User: The target is a DNA-binding PadR family transcriptional regulator from Micromonosporaceae.

Target sequence: MAGSMVDGALVAVLDVLLDAWDRQAEVHGWEIMHRSRRSGPVVYRALDRLEEMGWITASWEALKAGEQRPRLRYYRIVAEKVDLARARTAGYHRPSPRLRPRFGT

Starting nanobody, numbered sequentially along the chain: EVQLLESGGGEVQPGGSLRLSCAASGFTFSIDAMSWYRQAPGKQREWVSVIVYEGYTEYAESVKGRFTISRDNAKNTLYLQMSSLRAEDTAVYYCAKLDPDNNANVEYWGQGTLVTVKP

Here is the predicted structure of the unmutated complex.
Amino acid sequence: MAGSMVDGALVAVLDVLLDAWDRQAEVHGWEIMHRSRRSGPVVYRALDRLEEMGWITASWEALKAGEQRPRLRYYRIVAEKVDLARARTAGYHRPSPRLRPRFGT
Amino acid sequence: EVQLLESGGGEVQPGGSLRLSCAASGFTFSIDAMSWYRQAPGKQREWVSVIVYEGYTEYAESVKGRFTISRDNAKNTLYLQMSSLRAEDTAVYYCAKLDPDNNANVEYWGQGTLVTVKP
């Protein structure tokens, strides 16, 4: 695999996918961008790589005939890869939306 | 505070072109999908286009081939290039920041810019 697989982008994306797995949910790519704090090119390159590795699957939302709205593409980690993904994300700290120190501490 | 400020609307003849801009502030622009919506008089607001990044755009069927969405993350600006304009394109056009936790919903709307295609 490419030498940058341990870089922060791949790990950040896996962290979001593992969180969704723990909640028995799928997650779409725009949500992954926001929660990982990474741009579209970075996130989608990582997702393509994870899909090539067989660690995730993806599916497009099916819209009804005539429906005019953005389609979502959902991602799910492959069950057999969850333990590997946890090992690769060990020690990673997802960016917090806000840190609020206690007053006087 | 999130702000979305549209510009570039105006009057144009059928078959003409306009470029809309949306200046964004108050959030990290590069990590969110952005969209254009429009509302014609007496109609519901409807989706026009979405951009995640340059390689990932989608369009409503009614505008495919005529409109091009783009973004410039260095300038925090969303664009809509409209060409081959028709009377049915007359509407107020809104810049929209999508809800990352619920992409079926718009989280923030701009004020809108009026596009009028006159016969």

Advisor: Every structure and binding outcome discussed here is a computational prediction, not a measurement.

User: What does Pro100→Thr do in the binder's CDR3?

Advisor: Predicted affinity falls sharply. Pro100 rests against target His34, and its backbone hydrogen-bonds to target His28. With threonine, no reliable binding arrangement emerges. Proline's ring may hold the loop in shape for those contacts. The starting design remains the reference, the best so far against which each swap is judged.

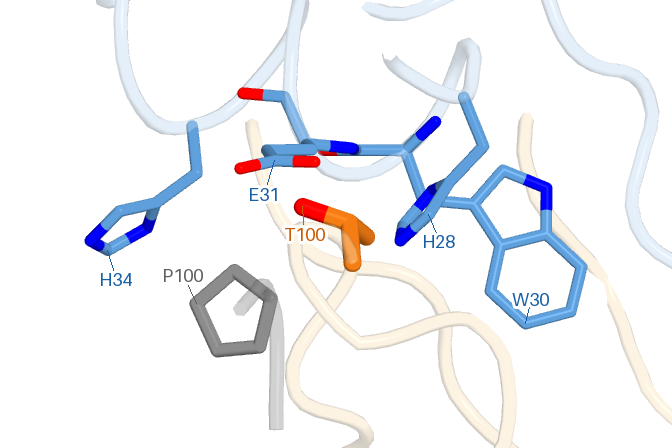
Pro100→Thr is overlaid on the earlier pose, with the old side chain gray, the new one orange, and target His28, Trp30, Glu31 and His34 blue. Each close-up shows one of several predicted models, with close polar atoms joined by dashes; a bond that most other predictions lack is treated as absent in the text.

User: What about Asp32→Thr in CDR1 with Val50→Trp in CDR2?

Advisor: Predicted affinity is about the same, so neither is kept. Trp50 retains valine's contacts with target Trp30 and Pro70 and adds Leu72, but Thr32 loses the hydrogen bond to target His34. Among other changes, binder Glu58 gains contact with target Pro70 and loses its salt bridge to Arg71. Gains and losses may cancel.

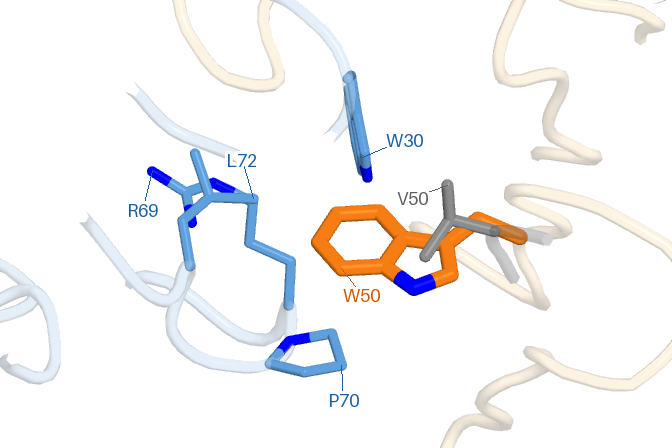
Val50→Trp is shown with target Trp30, Arg69, Pro70 and Leu72.

User: And Tyr53→Asn in CDR2?

Advisor: This variant is predicted to bind far worse. Tyr53 lies against Gly40, Pro41 and Tyr44 on a target helix, whereas the asparagine variant cannot be placed with confidence. A small polar amide probably cannot cover that surface as a broad aromatic ring does.

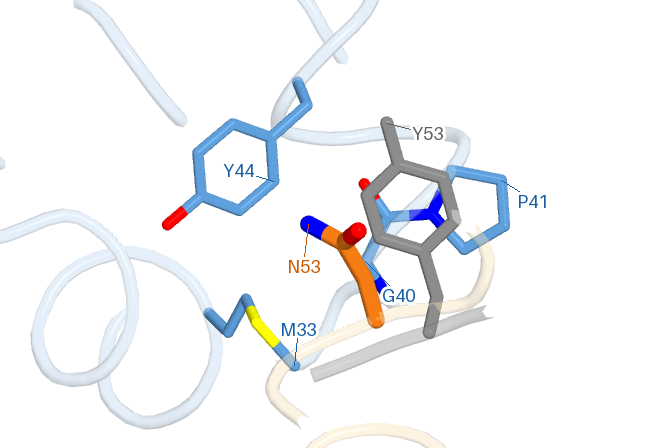
Tyr53→Asn is overlaid on the earlier pose beside target Gly40, Pro41 and Tyr44.

User: How does Glu58→Gln in CDR2 fare?

Advisor: Predicted affinity rises. Glutamine gives up the salt bridge to target Arg71, but keeps the hydrogen bond to its backbone and adds packing against target Pro70. A neutral amide may settle against this loop more easily, since it costs less than a charged group to draw out of water. The Gln58 design becomes the reference.

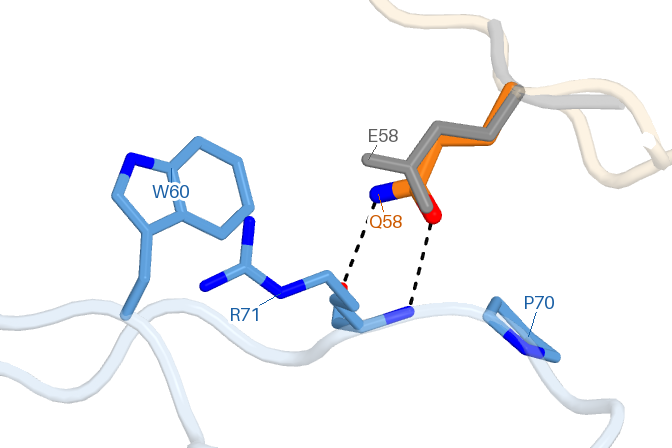
Glu58→Gln appears with target Trp60, Pro70 and Arg71.

User: What follows from Ile31→Arg in CDR1 plus Tyr56→Leu in CDR2?

Advisor: Predicted affinity is much lower. Ile31 lies against target Arg37 and Arg38. Arg31 still contacts Arg37 and hydrogen-bonds to its backbone, but brings positive charges together. Leu56 keeps tyrosine's contact with target Tyr44 while losing Trp60, and the binder shifts. Both repulsion and lost packing could contribute.

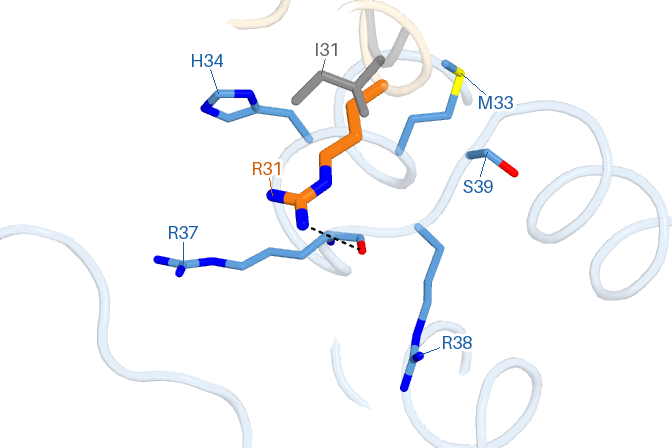
Ile31→Arg is shown near target Arg37, Arg38 and Ser39.

User: Suppose CDR2 takes Val52→Trp and Tyr56→Asp.

Advisor: The pair is expected to reduce affinity greatly. Val52 normally nestles against target Trp30, Met33 and Tyr44, and Tyr56 against target Tyr44 and Trp60. The variant has no dependable modelled position. Crowding at 52 and the loss of a ring at 56 are both plausible causes.

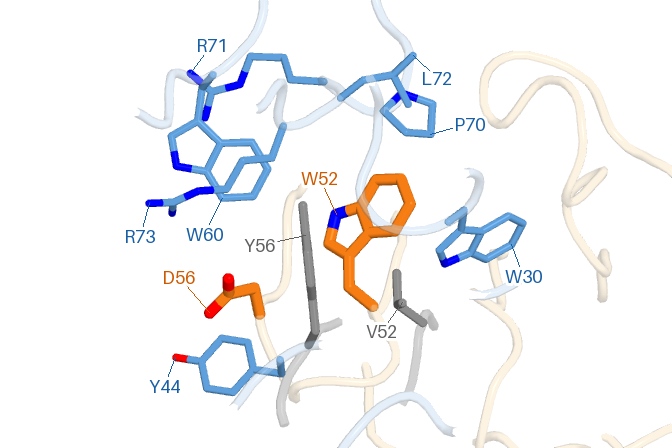
Val52→Trp and Tyr56→Asp appear with target Trp30, Tyr44 and Trp60.

User: What does Thr28→Asp do in CDR1?

Advisor: Predicted affinity is essentially unchanged. Thr28 hydrogen-bonds to target Arg37, while aspartate makes no consistent contact, suggesting that this bond contributes little. The reference keeps threonine.

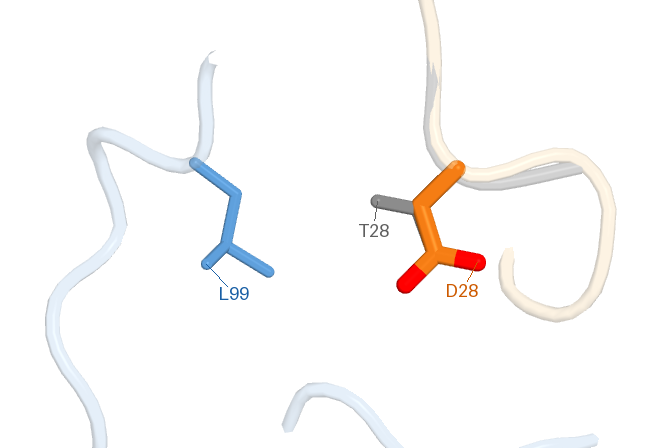
Thr28→Asp is shown with target Leu99, with the old binder overlaid on the new pose.

User: And Ile31→Thr together with Tyr53→Asn?

Advisor: Predicted affinity falls steeply. The swaps replace side chains that cover target Arg37 and Arg38 and the helix around Pro41, and no convincing complex results. Asn53 was already very damaging alone, so this round says little about Thr31.

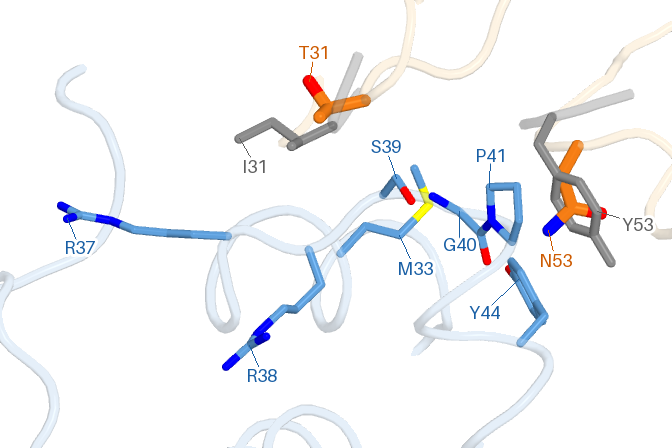
Ile31→Thr and Tyr53→Asn appear with target Arg37, Arg38, Pro41 and Tyr44.

User: What about Ile31→Gln by itself?

Advisor: The design is predicted to bind worse. Glutamine still touches target Arg37 and adds a hydrogen bond to its backbone, but loses isoleucine's contact with target Arg38. Arginine has a hydrocarbon stem beneath its charged tip, and nonpolar packing there may be worth more than the new bond.

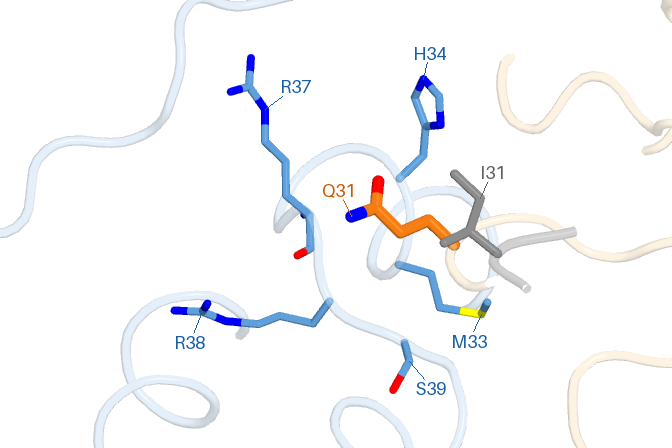
Ile31→Gln is drawn beside target His34, Arg37 and Arg38.

User: How do Ile31→Asp and Ala33→Leu behave together in CDR1?

Advisor: Predicted affinity is far lower. Asp31 loses the packing against target Arg37 and Arg38 despite its opposite charge, and only grazes target Met33 and Ser39. Leu33 touches target Trp30, as alanine does. Target His34 changes its hydrogen-bond partner from binder Asp32 to Asp101, and binder Val52 loses target Tyr44. Either swap could be responsible.

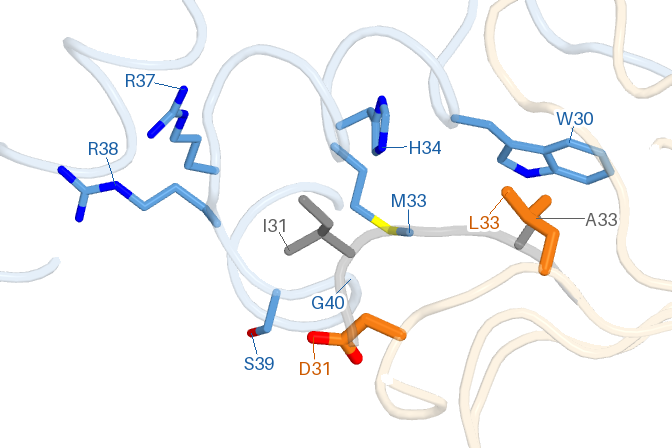
Ile31→Asp and Ala33→Leu are shown with target Trp30, Met33, Arg37 and Arg38.

User: What happens with Tyr53→Asn plus Asn103→Phe in CDR3?

Advisor: This combination is predicted to bind much worse. In the reference, Tyr53 covers the target helix around Pro41, while Asn103 only brushes target Arg69, Leu72 and Tyr74. The variant's placement is uncertain, as with Asn53 alone. Phe103 offers no rescue, though its own effect is unknown.

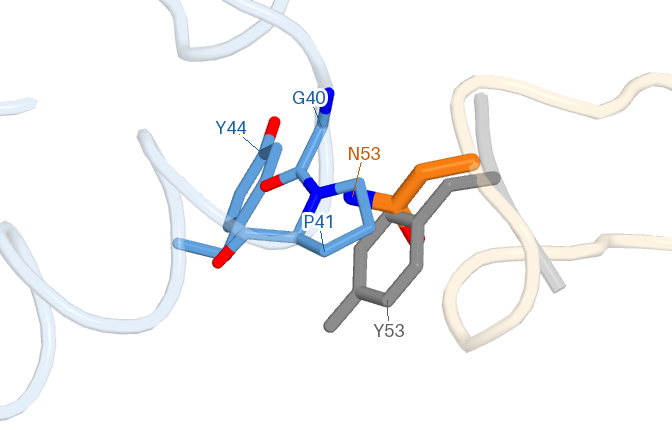
Tyr53→Asn is superimposed on the earlier pose with target Gly40, Pro41 and Tyr44.

User: And Ser30→Val in CDR1 with Pro100→Leu?

Advisor: Predicted affinity falls a long way. Ser30 skims target Met33, Ser39 and Gly40, and valine finds no lasting contact. Leu100 keeps the backbone hydrogen bond to target His28 but loses Glu31. The binder shifts, bringing its Tyr53 against target Arg37 and Arg38, while its Ile31, Ala33 and Trp47 lose target Arg38, Trp30 and Gln68, respectively. That fits a shaping role for proline, without isolating it.

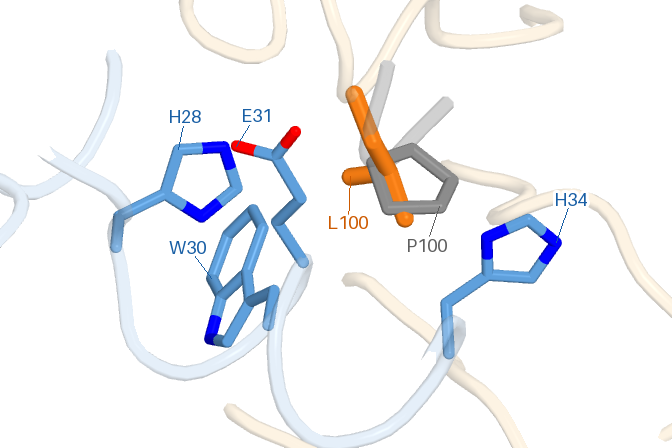
Pro100→Leu appears with target His28, Trp30, Glu31 and His34.

User: What does Ala33→Lys do alone?

Advisor: It is expected to reduce affinity severely. Alanine's methyl group sits against target Trp30, and with lysine there is no trustworthy pose. A long, charged side chain probably fits poorly in this close, nonpolar contact.

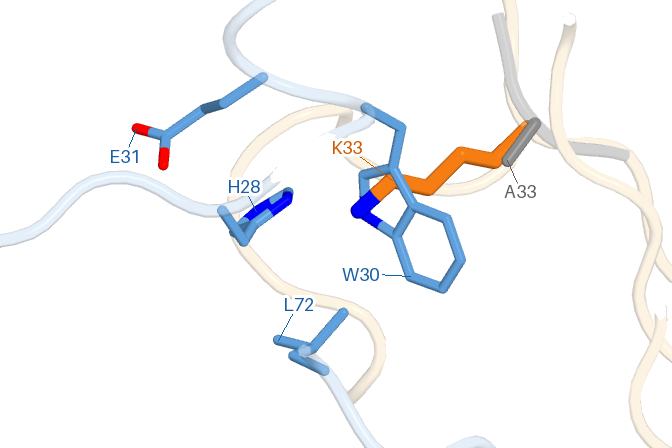
Ala33→Lys is overlaid on the earlier pose near target His28, Trp30, Glu31 and Leu72.

User: How about Ala33→Tyr with Val50→Met?

Advisor: Predicted affinity is much lower. Tyr33 keeps contact with target Trp30, reaches Met33, and hydrogen-bonds to the target's Trp30 backbone and Tyr44. Met50 retains only target Pro70, and both it and binder Val52 lose target Trp30. The added bonds apparently cannot compensate for disturbed packing around that tryptophan.

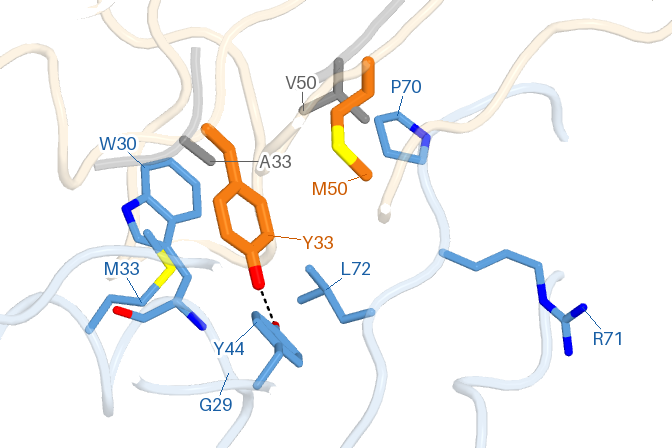
Ala33→Tyr and Val50→Met are drawn with target Trp30, Met33, Tyr44 and Pro70.

User: What comes of Thr28→Asp with Asn103→Met?

Advisor: Predicted affinity falls. Here Asp28 replaces threonine's hydrogen bond to target Arg37 with a salt bridge. Met103 packs against target His28, Trp30 and Leu72, where asparagine made little contact, while binder Ala104 loses Trp30. Asp28 alone was neutral, which points toward methionine or the combination, but the contacts do not clearly explain the decline.

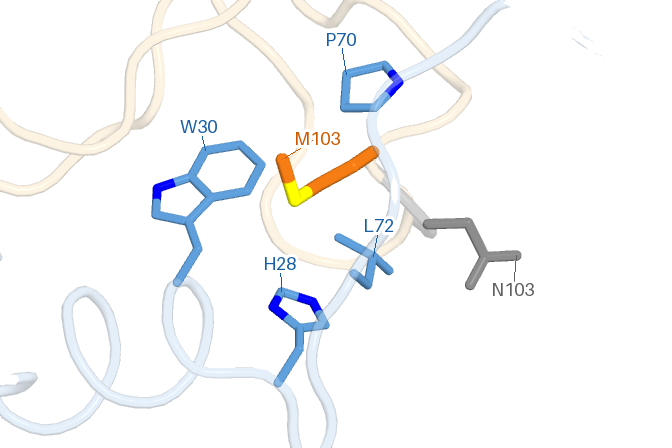
Asn103→Met appears with target His28, Trp30 and Leu72, with the old binder overlaid on the new pose.

User: And Tyr53→Asp with Pro100→Leu?

Advisor: The variant is predicted to bind far worse. Asp53 leaves tyrosine's patch and hydrogen-bonds to target His34, while Leu100 retains the backbone bond to target His28. In the shifted pose, binder Asp101 gains a salt bridge to target Arg35, but binder Lys97 nears the like-charged target Arg100, and binder Ile31 and Ala33 lose their packing. Both swaps may contribute.

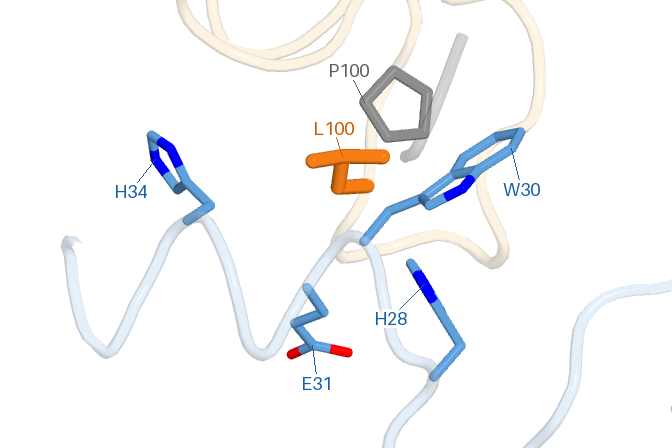
Pro100→Leu is shown beside target His28, Trp30, Glu31 and His34.

User: What about Ile31→Ala plus Tyr53→Met?

Advisor: Predicted affinity falls heavily. Ile31's contacts with target Arg37 and Arg38, and Tyr53's with the target helix, give way to an unresolved binding arrangement. Both replacements are nonpolar, so size and shape probably matter at one or both positions.

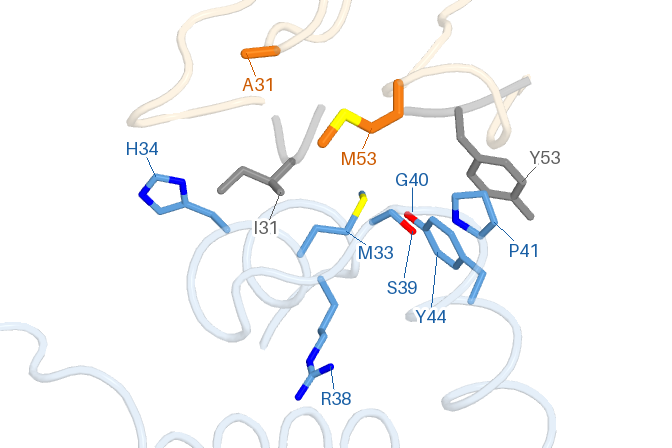
Ile31→Ala and Tyr53→Met appear with target Arg38, Gly40, Pro41 and Tyr44.

User: How do Asp32→Leu in CDR1 and Asp101→Pro in CDR3 fare?

Advisor: Together they are expected to enhance affinity. Leu32 packs against target His34 in place of aspartate's hydrogen bond. Asp101 sits near the similarly negative target Glu31, which the uncharged proline only brushes. Better packing, relief of repulsion or a stiffer loop could each help, and this round cannot separate them. Both swaps join the reference.

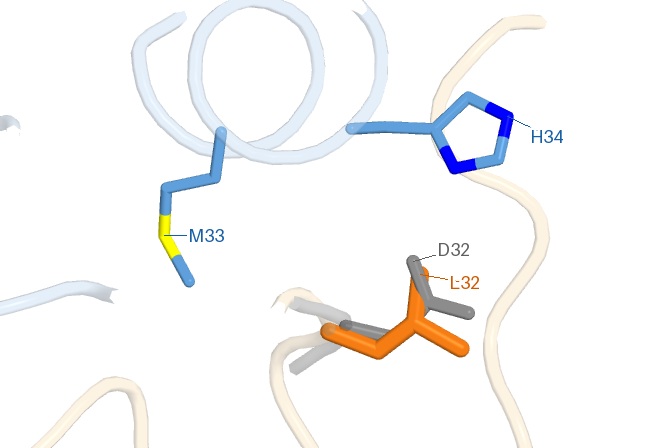
Asp32→Leu is drawn with target Met33 and His34.

User: What do Ile31→Asn and Ala33→Phe do?

Advisor: Predicted affinity is far lower, so the reference stands. Ile31 normally meets target Arg37 and Arg38, and Ala33 meets target Trp30, but this variant cannot be positioned reliably. Polarity at 31, bulk at 33 or both may be the cause.

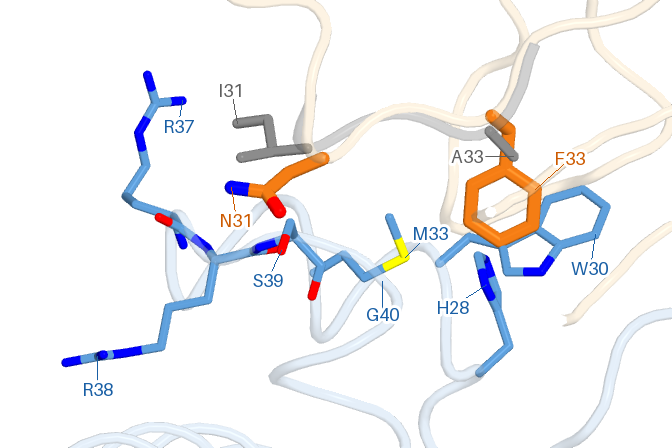
Ile31→Asn and Ala33→Phe are overlaid on the earlier pose with target Trp30, Arg37 and Arg38.

User: Which design comes out best overall?

Advisor: It is the one carrying Glu58→Gln, Asp32→Leu and Asp101→Pro. Its predicted affinity is much higher than the starting design's, with moderate confidence in the modelled interface.

Its sequence is: EVQLLESGGGEVQPGGSLRLSCAASGFTFSILAMSWYRQAPGKQREWVSVIVYEGYTQYAESVKGRFTISRDNAKNTLYLQMSSLRAEDTAVYYCAKLDPPNNANVEYWGQGTLVTVKP

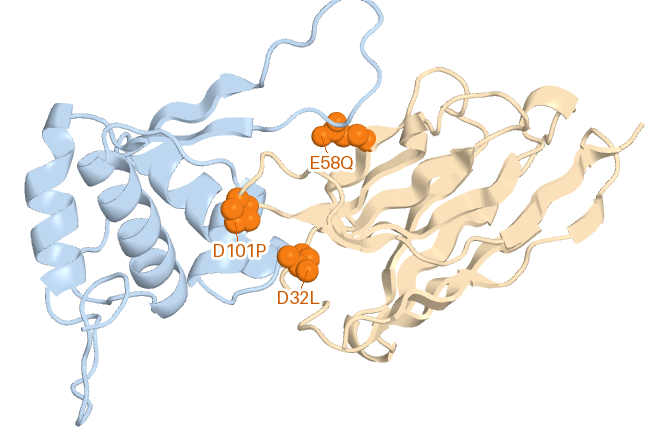
The whole final complex shows the target in pale blue and the binder in pale orange, with side chains that differ from the start as orange spheres.

User: What does this target want from a binder?

Advisor: The predictions favor close nonpolar packing around target Trp30, supplied by binder Ala33, Val50, Val52, Leu98 and Ala104. They favor a small side chain at 33, aromatic Tyr53 against the target's Gly40, Pro41 and Tyr44, branched nonpolar Ile31 along target Arg37 and Arg38, and Pro100 beside target His28 and His34. Single swaps support each of those four choices. Aromatic Tyr56 spans target Tyr44 and Trp60, though its evidence comes only from paired swaps, and framework Trp47 covers the target loop from Gln68 to Pro70 but is never varied.

They also favor neutral Gln58, hydrogen-bonded to the backbone of target Arg71, and the uncharged pair Leu32 and Pro101 near target His34 and Glu31. They argue against charge and probably bulk at binder position 33, polar replacements at 31 or 53, and removing Pro100. An extra hydrogen bond or salt bridge is not expected to enhance affinity here when it comes at the cost of established packing.